# Mutating a helical minibinder against a DUF7668 domain

Target, a DUF7668 domain-containing protein from Micrococcales: MNVIRPPEGEEEGPIPLAWRPTLTAIVDSLVRRDPVVAQHLQDVERVSDAVRDQCVEALAAYGDIEFVRLPKSSWDSSVCQKWGDYWRCYIDLWTAQEGRSDLVLEVTARVTPNGFRFAVGSAYVP

Starting binder, 82 residues: MSKAERLLRKFEEALERGDMRKANFAFYRLFKLEVKERGITDREEVARAFLEFLDEYREKYPEFRRMSREKVLEDALEMVFQ

Co-folded model of the target and the binder:
Amino acid sequence: MNVIRPPEGEEEGPIPLAWRPTLTAIVDSLVRRDPVVAQHLQDVERVSDAVRDQCVEALAAYGDIEFVRLPKSSWDSSVCQKWGDYWRCYIDLWTAQEGRSDLVLEVTARVTPNGFRFAVGSAYVP
Amino acid sequence: MSKAERLLRKFEEALERGDMRKANFAFYRLFKLEVKERGITDREEVARAFLEFLDEYREKYPEFRRMSREKVLEDALEMVFQ
Repeated sequence: MNVIRPPEGEEEGPIPLAWRPTLTAIVDSLVRRDPVVAQHLQDVERVSDAVRDQCVEALAAYGDIEFVRLPKSSWDSSVCQKWGDYWRCYIDLWTAQEGRSDLVLEVTARVTPNGFRFAVGSAYVP
Repeated sequence: MSKAERLLRKFEEALERGDMRKANFAFYRLFKLEVKERGITDREEVARAFLEFLDEYREKYPEFRRMSREKVLEDALEMVFQ
């Protein structure tokens, strides 16, 4: 049975299986417009008001399109890239009207002694 | 084939497909090689070199103009100074 691991070197690959629950929770928190993003997740760095507002505004400004909870199909196209000693995850966001959008959420992942820690970056069209 | 040639091919193929994440990633790695070959180490000097490098690529590849100069500069500096 294959385990999807983070890419090594300056490479790109699919989002590791172990990261998907946390990344899903982050996206779903933004879609719900939670006042504190992923508040109860211990492996997520506190998201500043500025970062949260940028992400929520990017979703809202995308047009008359409704973003939805992250479907499992997002993992077929979402990627992570190795950036030195950390990874950047680019998560494809999905909509009710059009399916997969060209808007991504960028989240970084870093190794810790107990696993990984995630930090929300921004939402944008690459 | 050199690393620069492989990265340029990845960049061009990704652009043709509209895979901007892959195109950007290859582009930043191309710039990192440029910086290494030129021996530039000062952060402000690298930033100036990047903007010239970006302008040259955006002239040759017009579809490579979607992200803001500020975001691509931030990413390029992160790639070089990790």

The site lay mainly on target strands bearing Val79, Gln81, Trp83, Tyr86, Arg88, Tyr90 and Tyr124. An acidic loop, Glu10 to Glu12, and the terminal Pro126 completed it. The binder faced this surface chiefly with helices 2 and 5.

Nothing here was measured: all structures and binding effects were computational predictions. Each step mutated the incumbent, the best design so far, and was compared with it.

## Step 1: F25N and D75W

In helix 2, binder Phe25 lay against target Glu10, Glu11, Gln81 and Trp83. In helix 5, binder Asp75 touched target Trp83 and formed a salt bridge with Arg88.

The F25N/D75W variant's predicted binding was far weaker than the incumbent's. No reliable complex emerged. Removing an aromatic face and replacing a paired charge with a bulky ring could each have disrupted the fit around target Trp83.

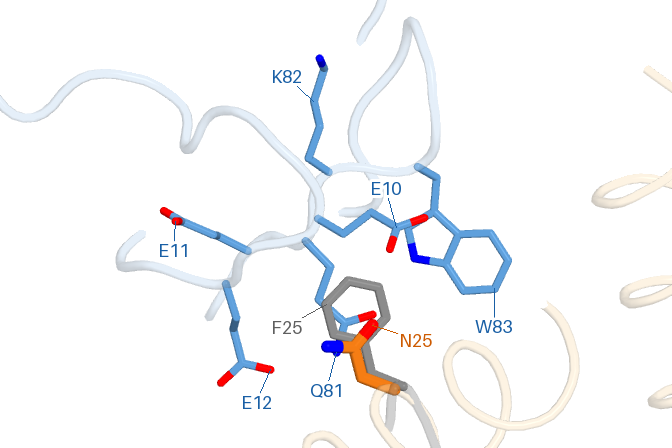
F25N, overlaid on the earlier pose, near target Glu10, Gln81 and Trp83, with the old side chain gray, the new one orange and target residues blue. Dashes in these pictures mark polar contacts in a single prediction; only those that persist from model to model count as bonds in the text.

## Step 2: K32Y and E78M

Binder Lys32, in helix 2, paired with target Glu10. Binder Glu78, in helix 5, rested on target Trp83 and Tyr86 and hydrogen-bonded to the latter.

One would expect this variant to bind much more weakly than the incumbent. Its placement was uncertain. Methionine cannot match a carboxylate as a hydrogen-bond acceptor, which may have mattered, although a salt bridge was removed too.

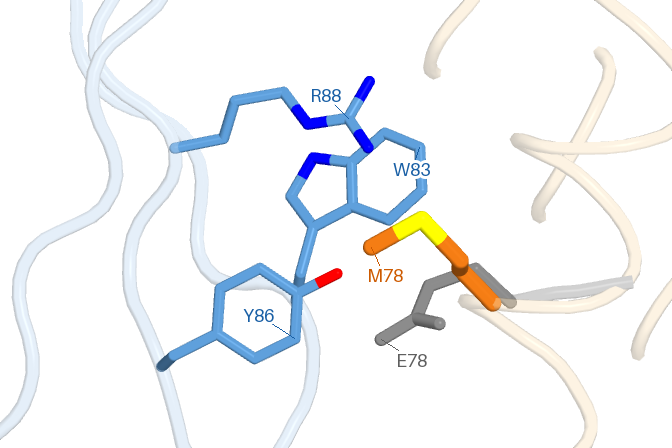
E78M beside target Trp83, Tyr86 and Arg88.

## Step 3: D19K and M20R

Binder Asp19, in a loop, sat near the like charge of target Glu12. Binder Met20, in helix 2, leaned on target Pro126.

My guess was that D19K with M20R strengthened binding, and this variant became the incumbent. Lys19 found no lasting partner, while Arg20 kept the Pro126 contact and added a hydrogen bond to its backbone. Binder Arg6 now paired with target Glu10, and binder Lys10 with Glu10 and Glu11. Binder Lys22 and Lys32 lost their salt bridges, and Phe25 left target Glu11. Relieved repulsion and added positive charge plausibly suited this acidic site, though neither mutation was tested alone.

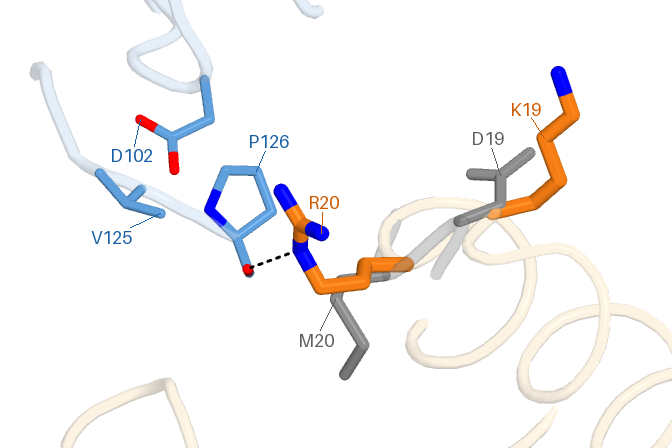
M20R and D19K with target Asp102, Val125 and Pro126.

## Step 4: K10R and E78G

Binder Lys10, in helix 1, bridged target Glu10 and Glu11. Binder Glu78 still lay on target Trp83 and Tyr86.

With K10R and E78G, the modelled complex seemed far more loosely bound. Arg10 paired only with Glu10, and Gly78 scarcely reached the aromatic rings. Binder Arg6 and Phe25 lost target Glu10, although binder Gln82 settled against Trp83. Glycine removes a side chain and tends to destabilize helices, so it may have contributed in both ways.

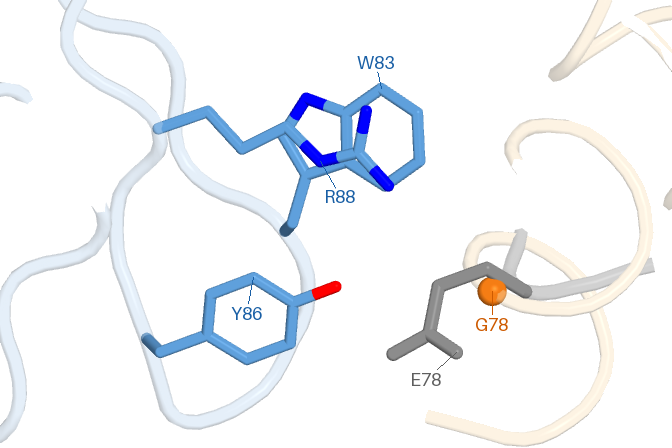
E78G near target Trp83, Tyr86 and Arg88.

## Step 5: R21L and M79V

Binder Arg21, in helix 2, lay across target Val79, Tyr90 and Pro126 and formed a salt bridge with Asp92. It hydrogen-bonded to the backbones of target Ser77 and Tyr90, and through its own backbone to Gln81. Binder Met79, in helix 5, touched target Trp83.

The predicted effect on the binder's hold was a severe loosening. The complex could not be placed with confidence. Leucine lacks arginine's polar tip, and valine is shorter and less suited to helices than methionine, so either could have been responsible.

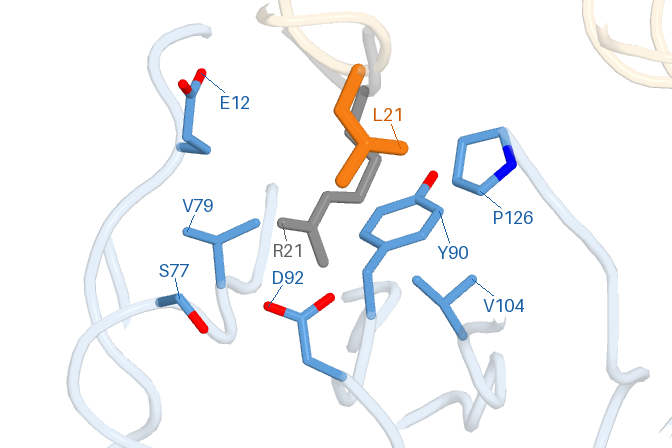
R21L among target Val79, Tyr90, Asp92 and Pro126.

## Step 6: K10R and N24P

Binder Lys10 paired with target Glu10 and Glu11, while binder Asn24, in helix 2, only grazed target Pro126.

Introduced into this binder, the pair was a major setback for predicted binding. Arg10 kept both partners, and Pro24 had none. Binder Gln82 gained a hydrogen bond to target Gly84, but binder Arg20 and Arg21 lost theirs to Pro126 and Tyr90, and binder Met67 left Tyr124. Proline, which lacks a backbone NH, may have distorted helix 2.

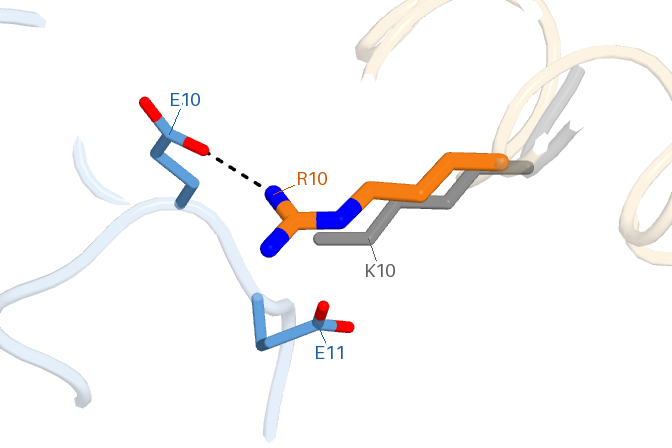
K10R beside target Glu10 and Glu11.

## Step 7: K3E and V72F

Binder Lys3, in helix 1, just brushed target Glu10. Binder Val72, in helix 5, had no consistent target contact.

The K3E/V72F variant's computed binding was stronger than the incumbent's, and it took over. Glu3 sat near the like charge of Glu10, and Phe72 stayed clear of the target. Binder Arg66 gained contact with target Val125 and a hydrogen bond to the Pro126 backbone. The mutated residues' own contacts did not explain the gain. Altered packing within the binder was one possibility.

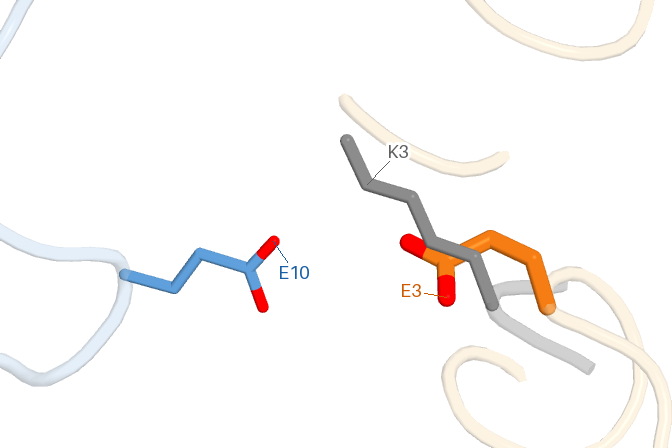
K3E near target Glu10.

## Step 8: N24F and Y28L

Both positions lay in helix 2, where binder Asn24 skimmed target Pro126 and binder Tyr28 rested against target Trp83.

Compared with the incumbent, this variant was expected to bind far more weakly. Leu28 still touched Trp83, but Phe24 gained no partner. Binder Arg20 and Arg21 stopped packing against target Pro126, and Arg21 lost its hydrogen bond to Tyr90. The changes in side-chain size may have shifted the helix.

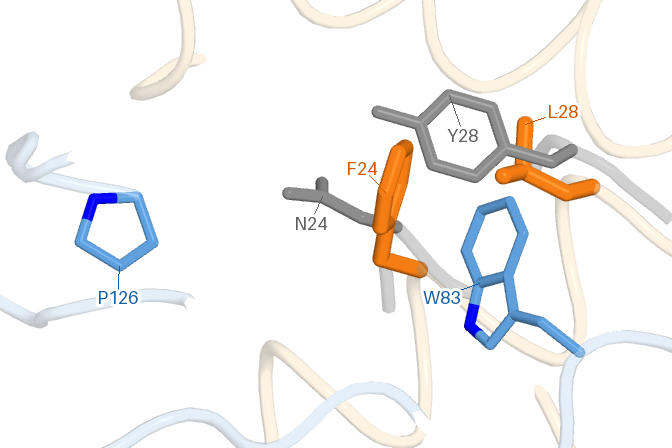
Y28L and N24F with target Trp83 and Pro126.

## Step 9: D75W and E78Y

Binder Asp75 and Glu78 both touched target Trp83. Asp75 paired with target Arg88, close to the like-charged Glu106, and Glu78 hydrogen-bonded to Tyr86.

My guess was that D75W with E78Y greatly weakened binding. No dependable arrangement was found. Large rings on neighboring helical turns may have crowded target Trp83 while removing the negative charge near Arg88.

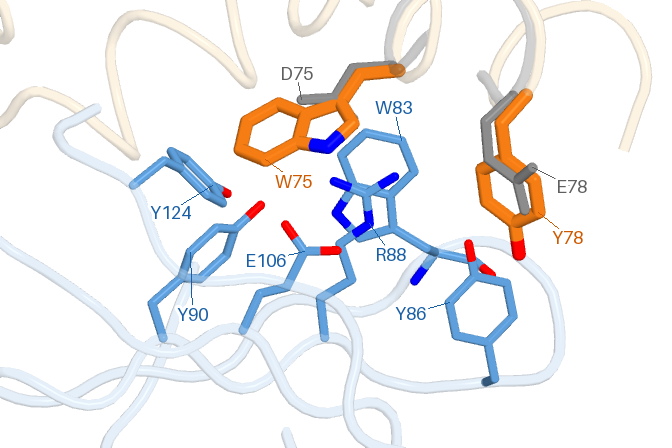
E78Y and D75W, overlaid on the earlier pose, near target Trp83, Tyr86 and Arg88.

## Step 10: R21A and F25W

Binder Arg21 retained its polar network and now also touched target Val104. Binder Phe25 lay against target Glu10, Gln81 and Trp83.

With R21A and F25W, the modelled complex seemed about as tightly bound, and the incumbent stayed. Ala21 touched only target Tyr90, while Trp25 kept the phenylalanine's partners. Binder Lys10 lost its salt bridge to target Glu10, and binder Arg29 its packing there. Either the larger ring offset these losses, or Arg21 contributed less than its many contacts suggested.

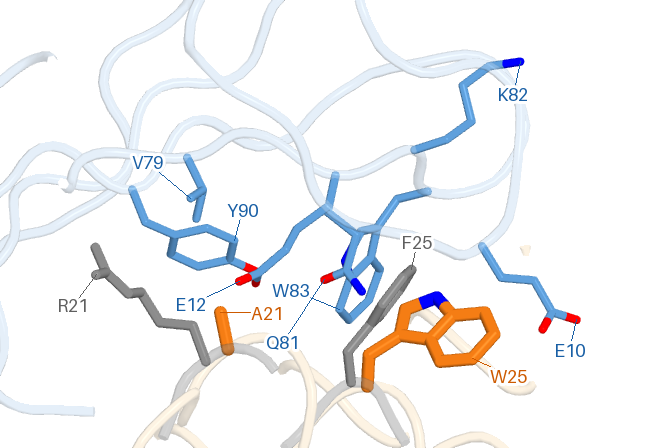
R21A and F25W with target Glu10, Gln81, Trp83 and Tyr90.

## Step 11: Y28T and D75E

Binder Tyr28 and Asp75 met target Trp83 from different helices, with Asp75 also pairing with target Arg88.

The binder's predicted hold became much looser. The variant had no trustworthy docked position. Threonine offers little surface to a tryptophan, and glutamate's extra length may have misplaced the charge between target Arg88 and Glu106.

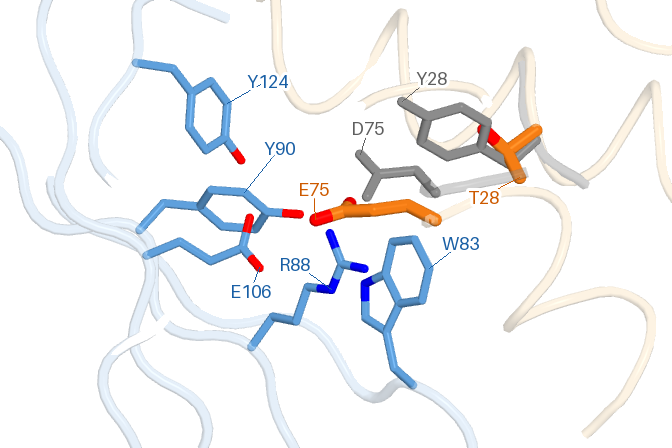
D75E and Y28T, overlaid on the earlier pose, near target Trp83, Arg88 and Glu106.

## Step 12: E3D and K22F

Binder Glu3 sat near target Glu10. Binder Lys22, in helix 2, touched target Glu12 without a salt bridge.

These mutations were an improvement for predicted binding and were carried forward. The shorter Asp3 no longer approached the target, and Phe22 spread across Glu11 and Glu12. Less repulsion, broader packing or both could have helped, since even an acidic loop offers carbon atoms for a ring to cover.

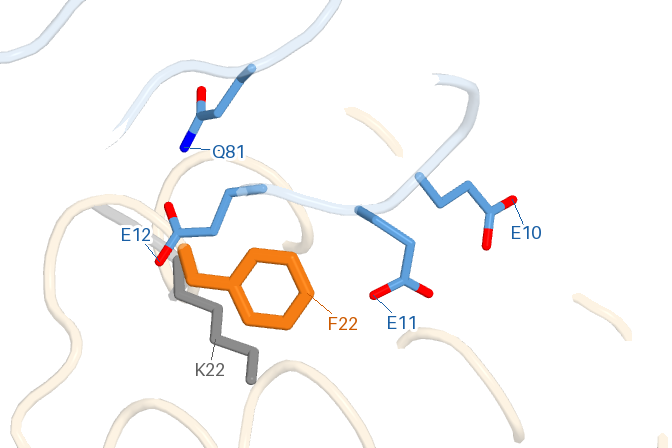
K22F beside target Glu10, Glu11, Glu12 and Gln81.

## Step 13: R21H and E78D

Binder Arg21 reached target Ser77 and Asp92 across Val79, Tyr90, Val104 and Pro126. Binder Glu78 touched target Trp83 and hydrogen-bonded to Tyr86.

This variant's modelled binding fell far below the incumbent's. His21 kept the packing but lost Ser77 and Asp92. Asp78 stayed on Trp83 and traded Tyr86 for a salt bridge with target Arg88. Binder Arg6 and Lys10 lost their salt bridges, although Phe25 regained target Glu11. Negative charge at binder position 78 apparently could not by itself preserve the interface.

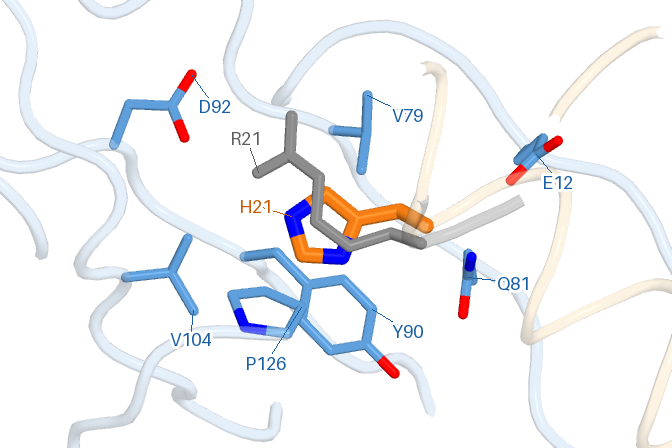
R21H among target Val79, Tyr90, Asp92 and Val104.

## Step 14: R21D and E78M

Again, binder Arg21 started out paired with target Asp92, and binder Glu78 bonded to target Tyr86.

One would expect the R21D/E78M variant to bind much less tightly. Asp21 kept only target Gln81, Tyr90 and Pro126, and Met78 only Trp83. Binder Arg6 lost target Glu10, and binder Arg66 its hydrogen bond to Pro126. An acid probably suited the neighborhood of Asp92 poorly, but E78M had also appeared in the unfavorable step 2.

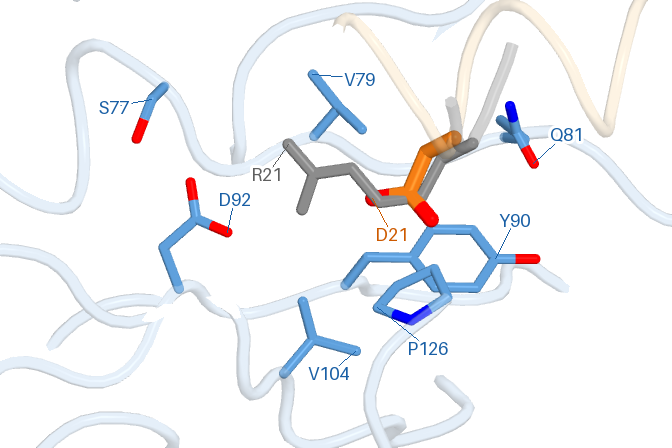
R21D among target Gln81, Tyr90, Asp92 and Pro126.

## Step 15: K10Y and Q82Y

Binder Lys10 bridged target Glu10 and Glu11. The binder's terminal Gln82 lightly touched target Trp83 and Gly84.

My guess was that K10Y with Q82Y weakened binding sharply. Tyr10 merely grazed Glu10, and Tyr82 made no persistent contact. Losing a charge opposite the acidic loop, with no new packing in return, was a plausible cause.

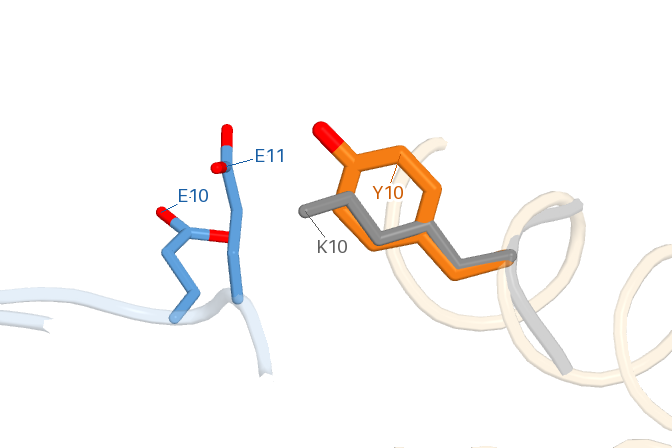
K10Y near target Glu10 and Glu11.

## Step 16: F22W and R66W

Binder Phe22 covered target Glu11 and Glu12. In helix 4, binder Arg66 paired with target Asp102, touched Val125 and hydrogen-bonded to the Pro126 backbone.

With F22W and R66W, the computed complex seemed far more loosely bound. Its geometry was too uncertain to assign contacts. Tryptophan could not replace arginine's salt bridge and may have been too bulky at either position.

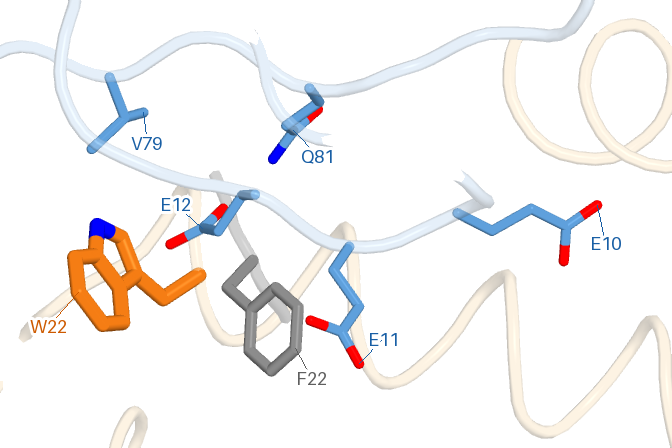
F22W near target Glu10, Glu11, Glu12 and Gln81.

## The resulting design

The best design came from step 12 and carried K3D, D19K, M20R, K22F and V72F relative to the start. Its interface was modelled with confidence, and its predicted binding was far stronger than the starting binder's.

Final binder: MSDAERLLRKFEEALERGKRRFANFAFYRLFKLEVKERGITDREEVARAFLEFLDEYREKYPEFRRMSREKFLEDALEMVFQ

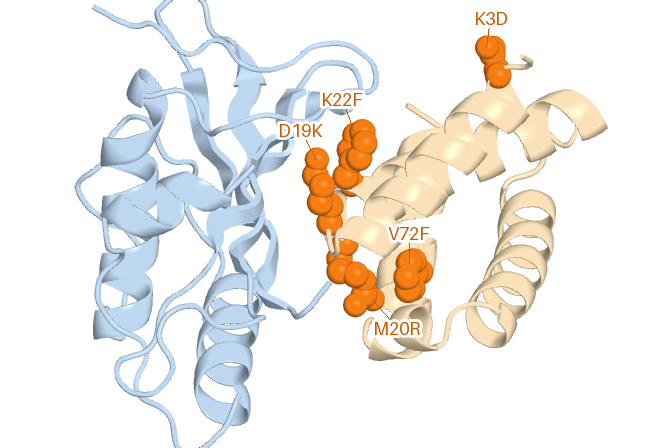
The whole final complex, with the target pale blue, the binder pale orange and side chains that differ from the start as orange spheres.

## What the predictions favored

Because mutations came in pairs, these preferences remained inferences. The predictions favored enclosing target Trp83 with aromatics at binder positions 25 and 28, backed by Met79. They also favored keeping binder Asp75 opposite target Arg88 and Glu78 opposite Tyr86. Every variant that altered position 28, 75 or 78 fared much worse.

The acidic loop was best met by binder Arg6, Lys10 and Arg29, with Phe22 for packing and no acid at position 19. Toward the target's C-terminus, the preferred design used Arg66 against Asp102 and Pro126, Met67 against Tyr124, and Lys71 against Glu106. Binder Arg21 spanned the strands to target Asp92, although alanine was tolerated there alongside Trp25.

The predictions argued against proline or glycine in the contacting helices, and against trading paired charges at binder positions 10, 66 and 75 for bulky aromatics.